Supplementary note: stepwise mutation of a nanobody modelled on a DUF596 domain-containing protein

The target was a DUF596 domain-containing protein from Gammaproteobacteria, and the sequence used may be only one domain of it. The binder was a nanobody, a single-domain antibody fragment of 124 residues. The structures and the binding outcomes described here are all computed predictions, not laboratory measurements. Residues are numbered sequentially along each chain as shown, not by an antibody scheme.

Target sequence: MHPAEFSFADRREIFFWALTRLLKEGRIKLAKHGKFLEGSVDEQVERFRQAFPKTEEEMEDGIWFFDESCPGGAVWVLEDGSLEWT

Starting nanobody: QVQLQQSGGGLVQAGGSLRLSCAASGRTFSIIAVGWFRQAPGKEREFVGGILLLSGKTTYADSVRGRFTISRDDAKATVYLQMNSLKPEDTAVYYCATGLLVFISTRPENYDIWGQGTQVTVSS

Here is the predicted structure of the unmutated complex.
Amino acid sequence: MHPAEFSFADRREIFFWALTRLLKEGRIKLAKHGKFLEGSVDEQVERFRQAFPKTEEEMEDGIWFFDESCPGGAVWVLEDGSLEWT
Amino acid sequence: QVQLQQSGGGLVQAGGSLRLSCAASGRTFSIIAVGWFRQAPGKEREFVGGILLLSGKTTYADSVRGRFTISRDDAKATVYLQMNSLKPEDTAVYYCATGLLVFISTRPENYDIWGQGTQVTVSS
């Protein structure tokens, strides 16, 4: 789904844009070790940006999302107010 | 805008295989994740599996883990669902879906763009 003209860096920026929007709209929260992340949305996204791998290989087919360097995982806030922990 | 066009369904005997395709068009660069869902008659849509396109990470429902595999072809803007060792209980209409996502969700309400659906029928 990624035309050859869009680099991994470009795709990272789309991810950060989507993450920011979902957080600001209250559709997700970020959590690590069972605790919601502190700080503003922009501060949380910046932590993600700083830690996010620079290459697709470093994502290790998605294993990076479980690595200790990942700031957190998404918790979906559903329409009824319940949470989907991922 | 993004549109999803599905293909590849049909009738197959138990133990057989099918590959479903989900071809995206429009602003395909904006697609972060694709989920697969299925709906049997009289039942709600259920999550089958999904792929996070940034990393290639896949996840699967327990009922299909080890039998179904999700892959992609970025040049064709297409995601595939390879379905092996099919069982009669896999009979359903299969849907691919996307939306404003950063991670895979098992909940249909988190997806806003849906393919048209393709029937998969597994005979015993």

In the starting model, the nanobody covered a largely nonpolar, aromatic-rich face of the target. From CDR3, Leu100 and Val102 lay against the target helix carrying Phe15, Ala18, Leu19 and Leu22, and Phe103 sat among the target's Phe15, Phe65 and Ala74. Leu101, Ser105 and Asn110 met the target's Trp76, while Ser105 and Thr106 also hydrogen-bonded to its Glu84. From CDR2, Leu52 touched the target's Phe65, Leu54 lay among its Phe8, Arg11, Phe15 and Phe52, and Lys57 rested on Gly62 and Phe66. From CDR1, Phe29 met the target's Phe6, and Ile32 met Ile14 and Phe15. In the framework, Arg72 formed a salt bridge with the target's Glu56.

The first variant combined F29Y in CDR1 with V102F in CDR3. Phe29 had touched the target's Phe6, and Val102 had nestled against its Phe15, Ala18, Leu19 and Leu22. The double variant was expected to be a much weaker binder, so the starting design remained the current lead. The model could not place the complex reliably, leaving no new contacts to interpret. The bulk of Phe102 may have been hard to accommodate, but the effects of the two mutations cannot be separated.

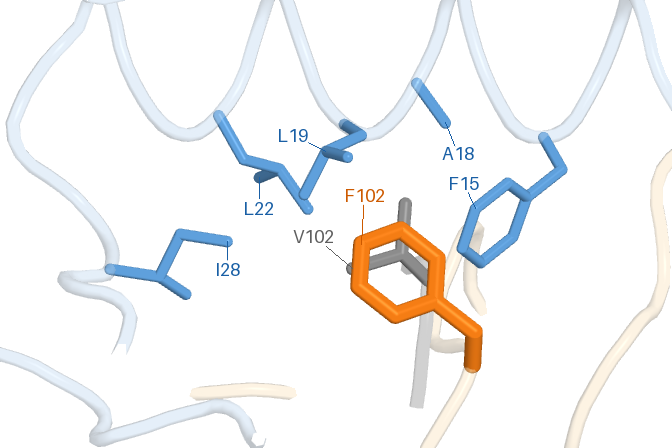
Close-up of V102F, with the old side chain in gray, the new one in orange, and the target's Phe15, Ala18, Leu19, Leu22 and Ile28 in blue. Dashes in these pictures mark polar contacts in a single prediction; only those that persist from model to model count as bonds in the text.

The next variant paired V102F with S30V. Ser30, in CDR1, had made only slight contact with the target's Ile14; Val102 held the same helix contacts as before. Again a much weaker binder was expected, and the current lead was unchanged. No trustworthy placement emerged here either. Phe102 was common to both failed pairs, which makes its size a plausible suspect, though neither pair tested it alone.

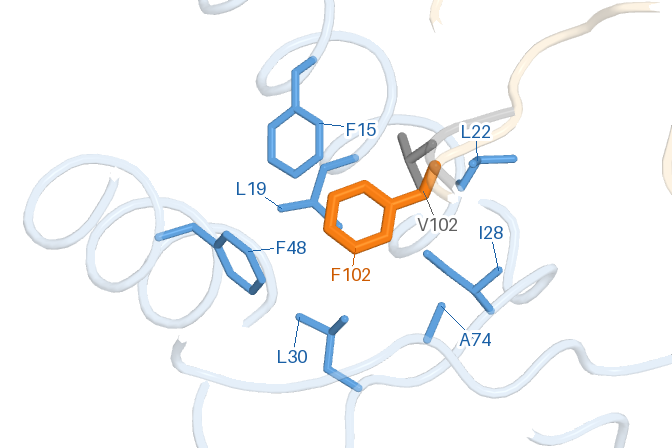
Close-up of V102F in the variant that also carried S30V, with the target's Phe15, Leu19, Leu22, Ile28, Leu30, Phe48 and Ala74.

K57R was then tested alone. Lys57, in CDR2, had rested on the target's Gly62 and Phe66. The variant was expected to bind about as well as the current lead, and the mutation was not carried forward. Arg57 kept both contacts, while Ile31 elsewhere lost its contact with the target's Met1. Because Lys and Arg are both long and positively charged, a near-neutral result is unsurprising.

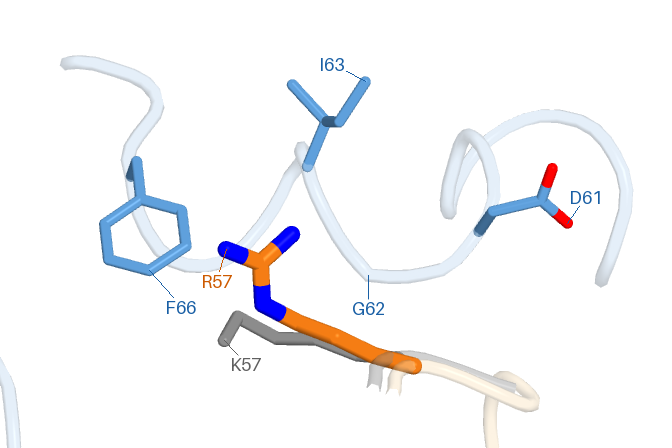
Close-up of K57R, with the target's Asp61, Gly62, Ile63 and Phe66.

The following variant joined S55G in CDR2 to L101V in CDR3. Ser55 had touched the target's Met59, and Leu101 had lain against its Trp76. This variant was expected to be a stronger binder than the current lead and replaced it, carrying both mutations forward. Gly55 made only faint contacts with the target's Glu56, Met59, Asp61 and Gly62, whereas Val101 stayed on Trp76. Asp74 lost its hydrogen bond to the backbone of the target's His2, and Ala77 its contact with Met1. These contacts do not explain the gain, nor do they show which mutation supplied it.

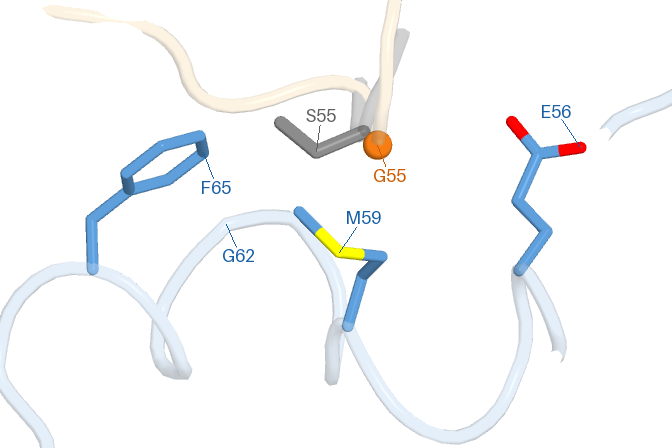
Close-up of S55G, with the target's Glu56, Met59, Gly62 and Phe65.

L100N changed a CDR3 residue that had been lying against the target's Ala18, Arg21 and Leu22. The prediction was a weaker binder, and the current lead stood. Asn100 made only marginal contacts, with the target's Leu22, Glu25, Arg27 and Trp76. A likely reason is that a polar side chain replaced a nonpolar one beside Ala18 and Leu22.

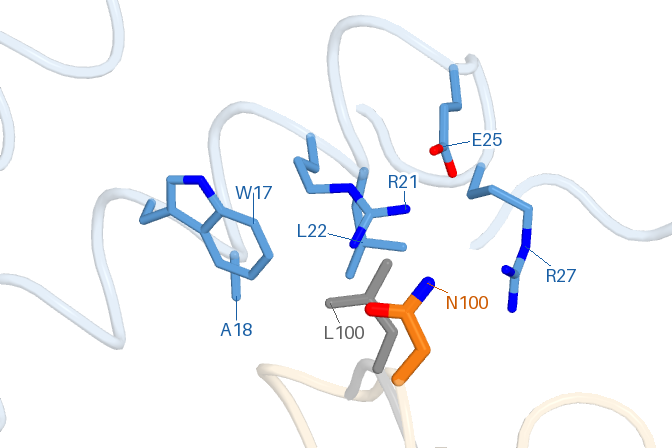
Close-up of L100N, with the target's Trp17, Ala18, Arg21, Leu22, Glu25 and Arg27.

L53P altered the middle of CDR2, where Leu53 had touched the target's Met1. The variant was expected to be a much weaker binder and was set aside. The complex could not be modelled with confidence, so the contacts offer no explanation. Proline restricts the backbone, which may have disturbed the loop.

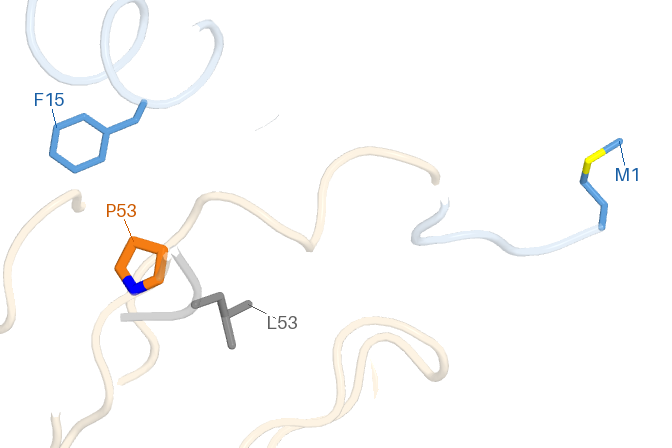
Close-up of L53P, with the target's Met1 and Phe15.

L52M came next, one position earlier in CDR2. Leu52 had sat against the target's Phe15 and Phe65. With this single mutation the nanobody was expected to be a stronger binder, and L52M joined the current lead. Met52 kept Phe65 but not Phe15, and Ala77 regained its contact with the target's Met1. Methionine's flexible, nonpolar side chain probably suits the aromatic Phe65, although the contact list alone would not have foretold a gain.

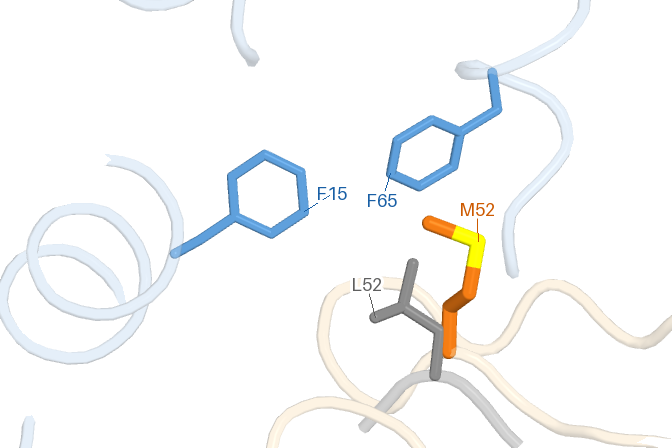
Close-up of L52M, with the target's Phe15 and Phe65.

Another variant combined F29I with L54V. Phe29 had touched the target's Pro3 and Phe6, and Leu54, in CDR2, had lain among its Phe8, Arg11, Arg12, Phe15 and Phe52. The pair was expected to give a stronger binder and became the current lead. Ile29 kept Phe6 but lost Pro3, while Val54 retained all five of its predecessor's contacts. Perhaps the smaller side chains fitted more easily, but the contacts do not say which one mattered.

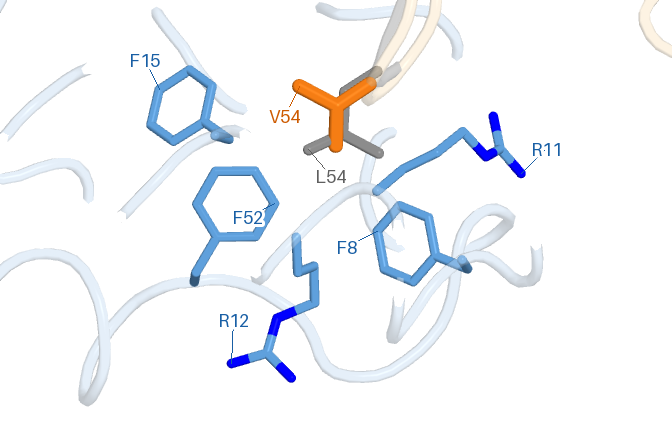
Close-up of L54V, with the target's Phe8, Arg11, Arg12, Phe15 and Phe52.

I32A and S105Y were then introduced together. Ile32, in CDR1, had touched the target's Ile14; Ser105, in CDR3, had met Trp76 and hydrogen-bonded to Glu84. A much weaker binder was expected, and the current lead was kept. Ala32 scarcely reached Ile14, and Tyr105 kept Trp76 but lost the bond to Glu84. The nanobody also shifted on the target, costing Lys57 its contact with Phe65, Val101 its contact with Trp76, and Thr106 its backbone hydrogen bond to Glu84. The greater bulk of Tyr105 may have contributed, but so may the shortened residue 32.

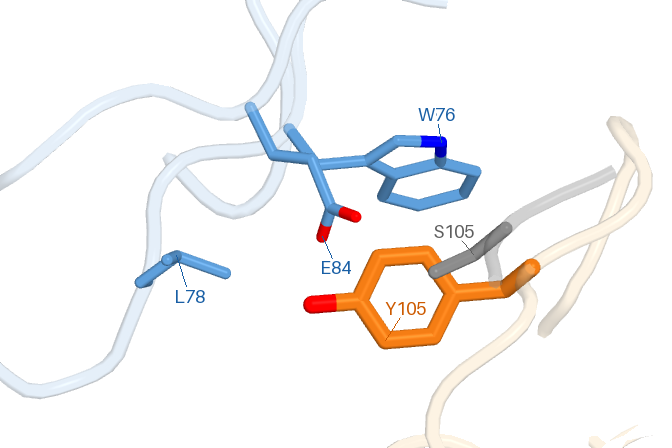
Close-up of S105Y, with the target's Trp76, Leu78 and Glu84.

I32W tested the same CDR1 position alone, starting from Ile32 against the target's Ile14. This variant, too, was expected to be a much weaker binder and was not adopted. Trp32 still touched Ile14, but Lys57 lost Phe65 and Val102 lost Leu22. The large indole probably crowded the interface and disturbed its neighbours.

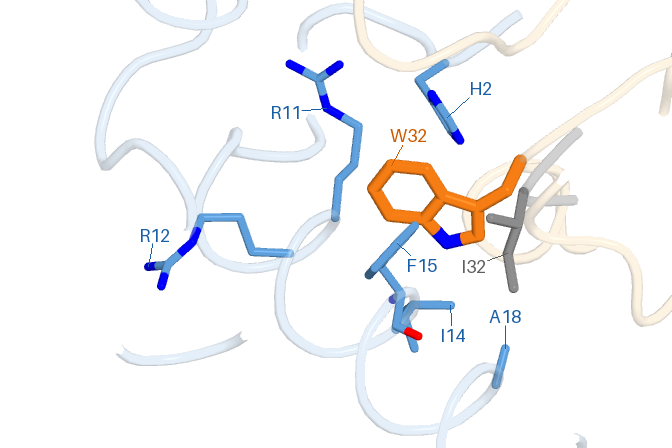
Close-up of I32W, with the target's His2, Arg11, Arg12, Ile14, Phe15 and Ala18.

L100Y and T106N were both in CDR3. Leu100 had covered the target's Trp17, Ala18, Arg21 and Leu22, and Thr106 had bonded to Glu84 through both its backbone and its side chain. Predicted binding was much weaker, leaving the current lead in place. Tyr100 kept Trp17 and Arg21, adding a hydrogen bond to the latter, but lost Ala18 and Leu22; Asn106 kept only the backbone bond. The lost nonpolar contacts and the lost side-chain bond could each have contributed.

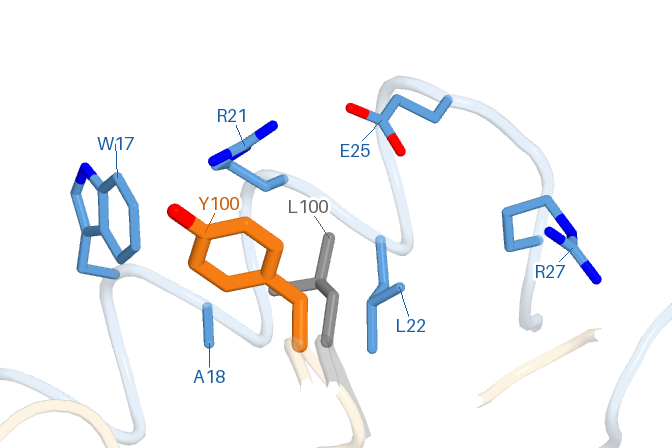
Close-up of L100Y, with the target's Trp17, Ala18, Arg21, Leu22, Glu25 and Arg27.

V102P returned to the CDR3 residue facing the target's Phe15, Ala18, Leu19 and Leu22. Alone, it was expected to make the nanobody a stronger binder, and it entered the current lead. Pro102 kept all four contacts, so they do not account for the gain. They do show that proline, also compact and nonpolar, was compatible with this surface.

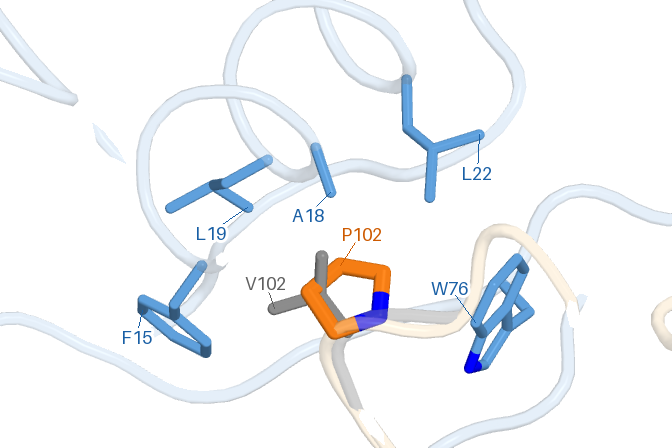
Close-up of V102P, with the target's Phe15, Ala18, Leu19, Leu22 and Trp76.

V54I and S105E were tried together. Val54 had lain among the target's Phe8, Arg11, Arg12, Phe15 and Phe52, while Ser105 had touched Trp76 and hydrogen-bonded to Glu84. The double variant was expected to be a weaker binder and was not carried forward. Ile54 kept every contact. Glu105 stayed on Trp76 but lost the hydrogen bond and brought its negative charge near that of Glu84, even as Arg107 gained a salt bridge with Glu84. Repulsion between the two acids is a likely cause, though V54I was not tested separately.

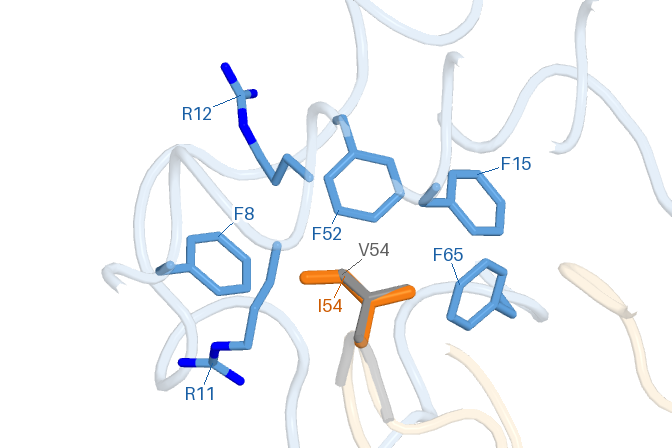
Close-up of V54I, with the target's Phe8, Arg11, Arg12, Phe15, Phe52 and Phe65.

I32W reappeared, now with N110I in CDR3. Ile32 had touched the target's Ile14, and Asn110 its Trp76. The pair was expected to be a much weaker binder, so the current lead was retained. No dependable placement was obtained. I32W had already been unfavorable alone, which may be sufficient explanation; the contribution of N110I remains unknown.

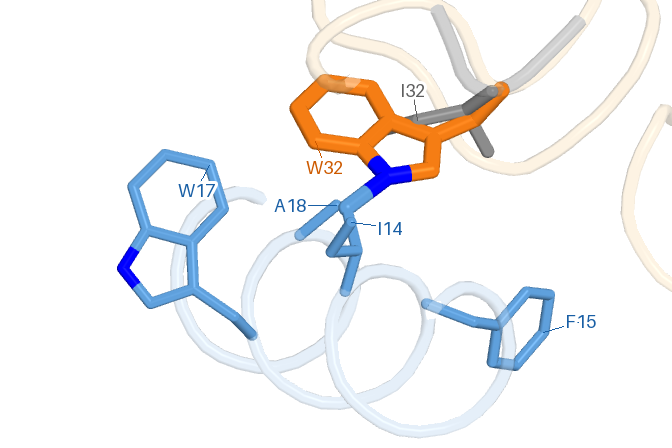
Close-up of I32W in the variant that also carried N110I, with the target's Ile14, Phe15, Trp17 and Ala18.

The next variant carried G56N in CDR2 and R107H in CDR3. Gly56 had only grazed the target's Asp61 and Gly62, and Arg107 had lain against Leu78. Stronger binding was predicted, and both mutations passed into the current lead. Asn56 hydrogen-bonded to Asp61; His107 kept Leu78 and added a hydrogen bond to Glu84. Nearby, Glu109 touched Leu78 and bonded to the backbone of Glu79, despite lying close to that residue's like charge. The new polar contacts plausibly helped, but their shares cannot be divided.

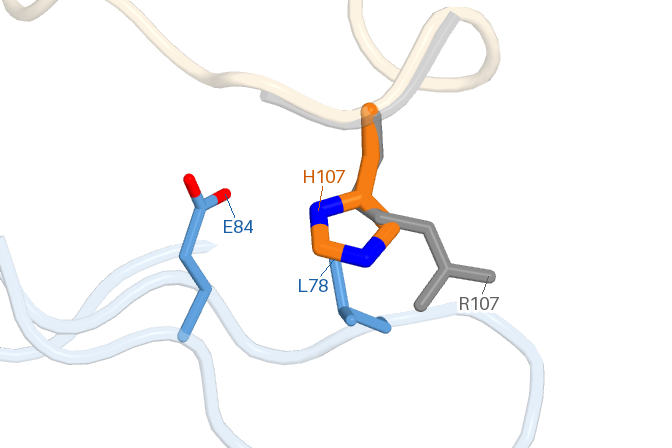
Close-up of R107H, with the target's Leu78 and Glu84.

I29L exchanged one branched nonpolar residue for another of equal size in CDR1, where Ile29 had touched the target's Phe6. The variant was expected to be neither clearly stronger nor clearly weaker, and the current lead kept Ile29. Leu29 left Phe6 for faint contacts with the target's Ser7, Asp10, Arg11 and Ile14. The similar size and polarity of the two residues fit this small effect.

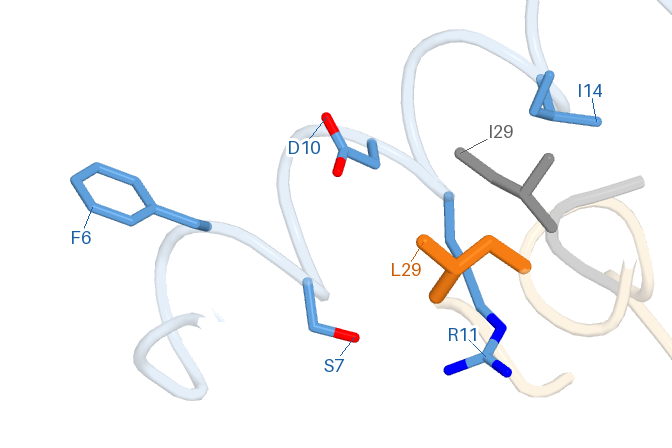
Close-up of I29L, with the target's Phe6, Ser7, Asp10, Arg11 and Ile14.

S30M was paired with V101A. Ser30 had slightly touched the target's Ile14, and Val101 had rested on Trp76. The variant was expected to be a weaker binder, and neither mutation was kept. Met30 gained contacts with Ile14 and Trp17, Ala101 stayed on Trp76, and the backbone of Ile104 formed a hydrogen bond to Trp76. Against this, Leu100 lost Ala18 and Leu22. That nonpolar loss may have outweighed the gains, though which mutation caused it is unclear.

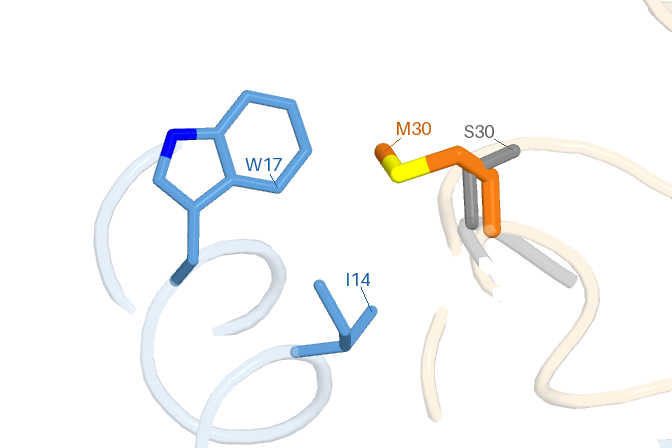
Close-up of S30M, with the target's Ile14 and Trp17.

The best design overall was therefore the lead established with G56N and R107H. It carried F29I, L52M, L54V, S55G, G56N, L101V, V102P and R107H, and was expected to be a much stronger binder than the starting nanobody. Its interface was modelled with confidence.

Final nanobody: QVQLQQSGGGLVQAGGSLRLSCAASGRTISIIAVGWFRQAPGKEREFVGGIMLVGNKTTYADSVRGRFTISRDDAKATVYLQMNSLKPEDTAVYYCATGLVPFISTHPENYDIWGQGTQVTVSS

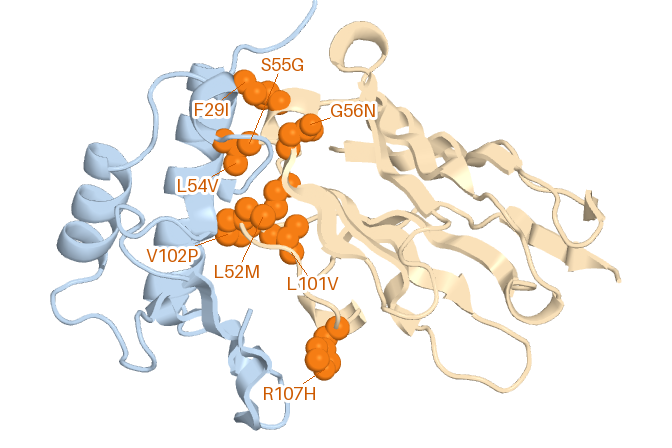
The whole final complex, with the target in pale blue, the binder in pale orange, and the side chains that differ from the start shown as orange spheres.

Taken together, the predictions favor a binder that covers the target's Phe15, Ala18, Leu19 and Leu22 with compact, nonpolar CDR3 side chains. Leucine was preferred at binder position 100: Asn was unfavorable alone, and Tyr was unfavorable alongside T106N. At position 102, proline was favored, while both variants containing Phe fared badly. In CDR2, Met52 suited the target's Phe65, and Val54 worked well among its Phe8, Arg11, Arg12, Phe15 and Phe52, although Val54 arrived with F29I. Proline at position 53 is best avoided. In CDR1, Ile32 appears to need its intermediate size: Trp was unfavorable alone, and Ala was unfavorable alongside S105Y. Position 29 tolerated either Ile or Leu.

Around the target's polar edge, the predictions favor side chains that can hydrogen-bond to Glu84 and Asp61, as His107 and Asn56 did in their joint variant. Ser105 is worth keeping, since both variants that replaced it lost its bond to Glu84 and were predicted to be weaker, though each carried a second mutation. An added acid facing Glu84 is a particular risk. At position 57, either Lys or Arg should serve.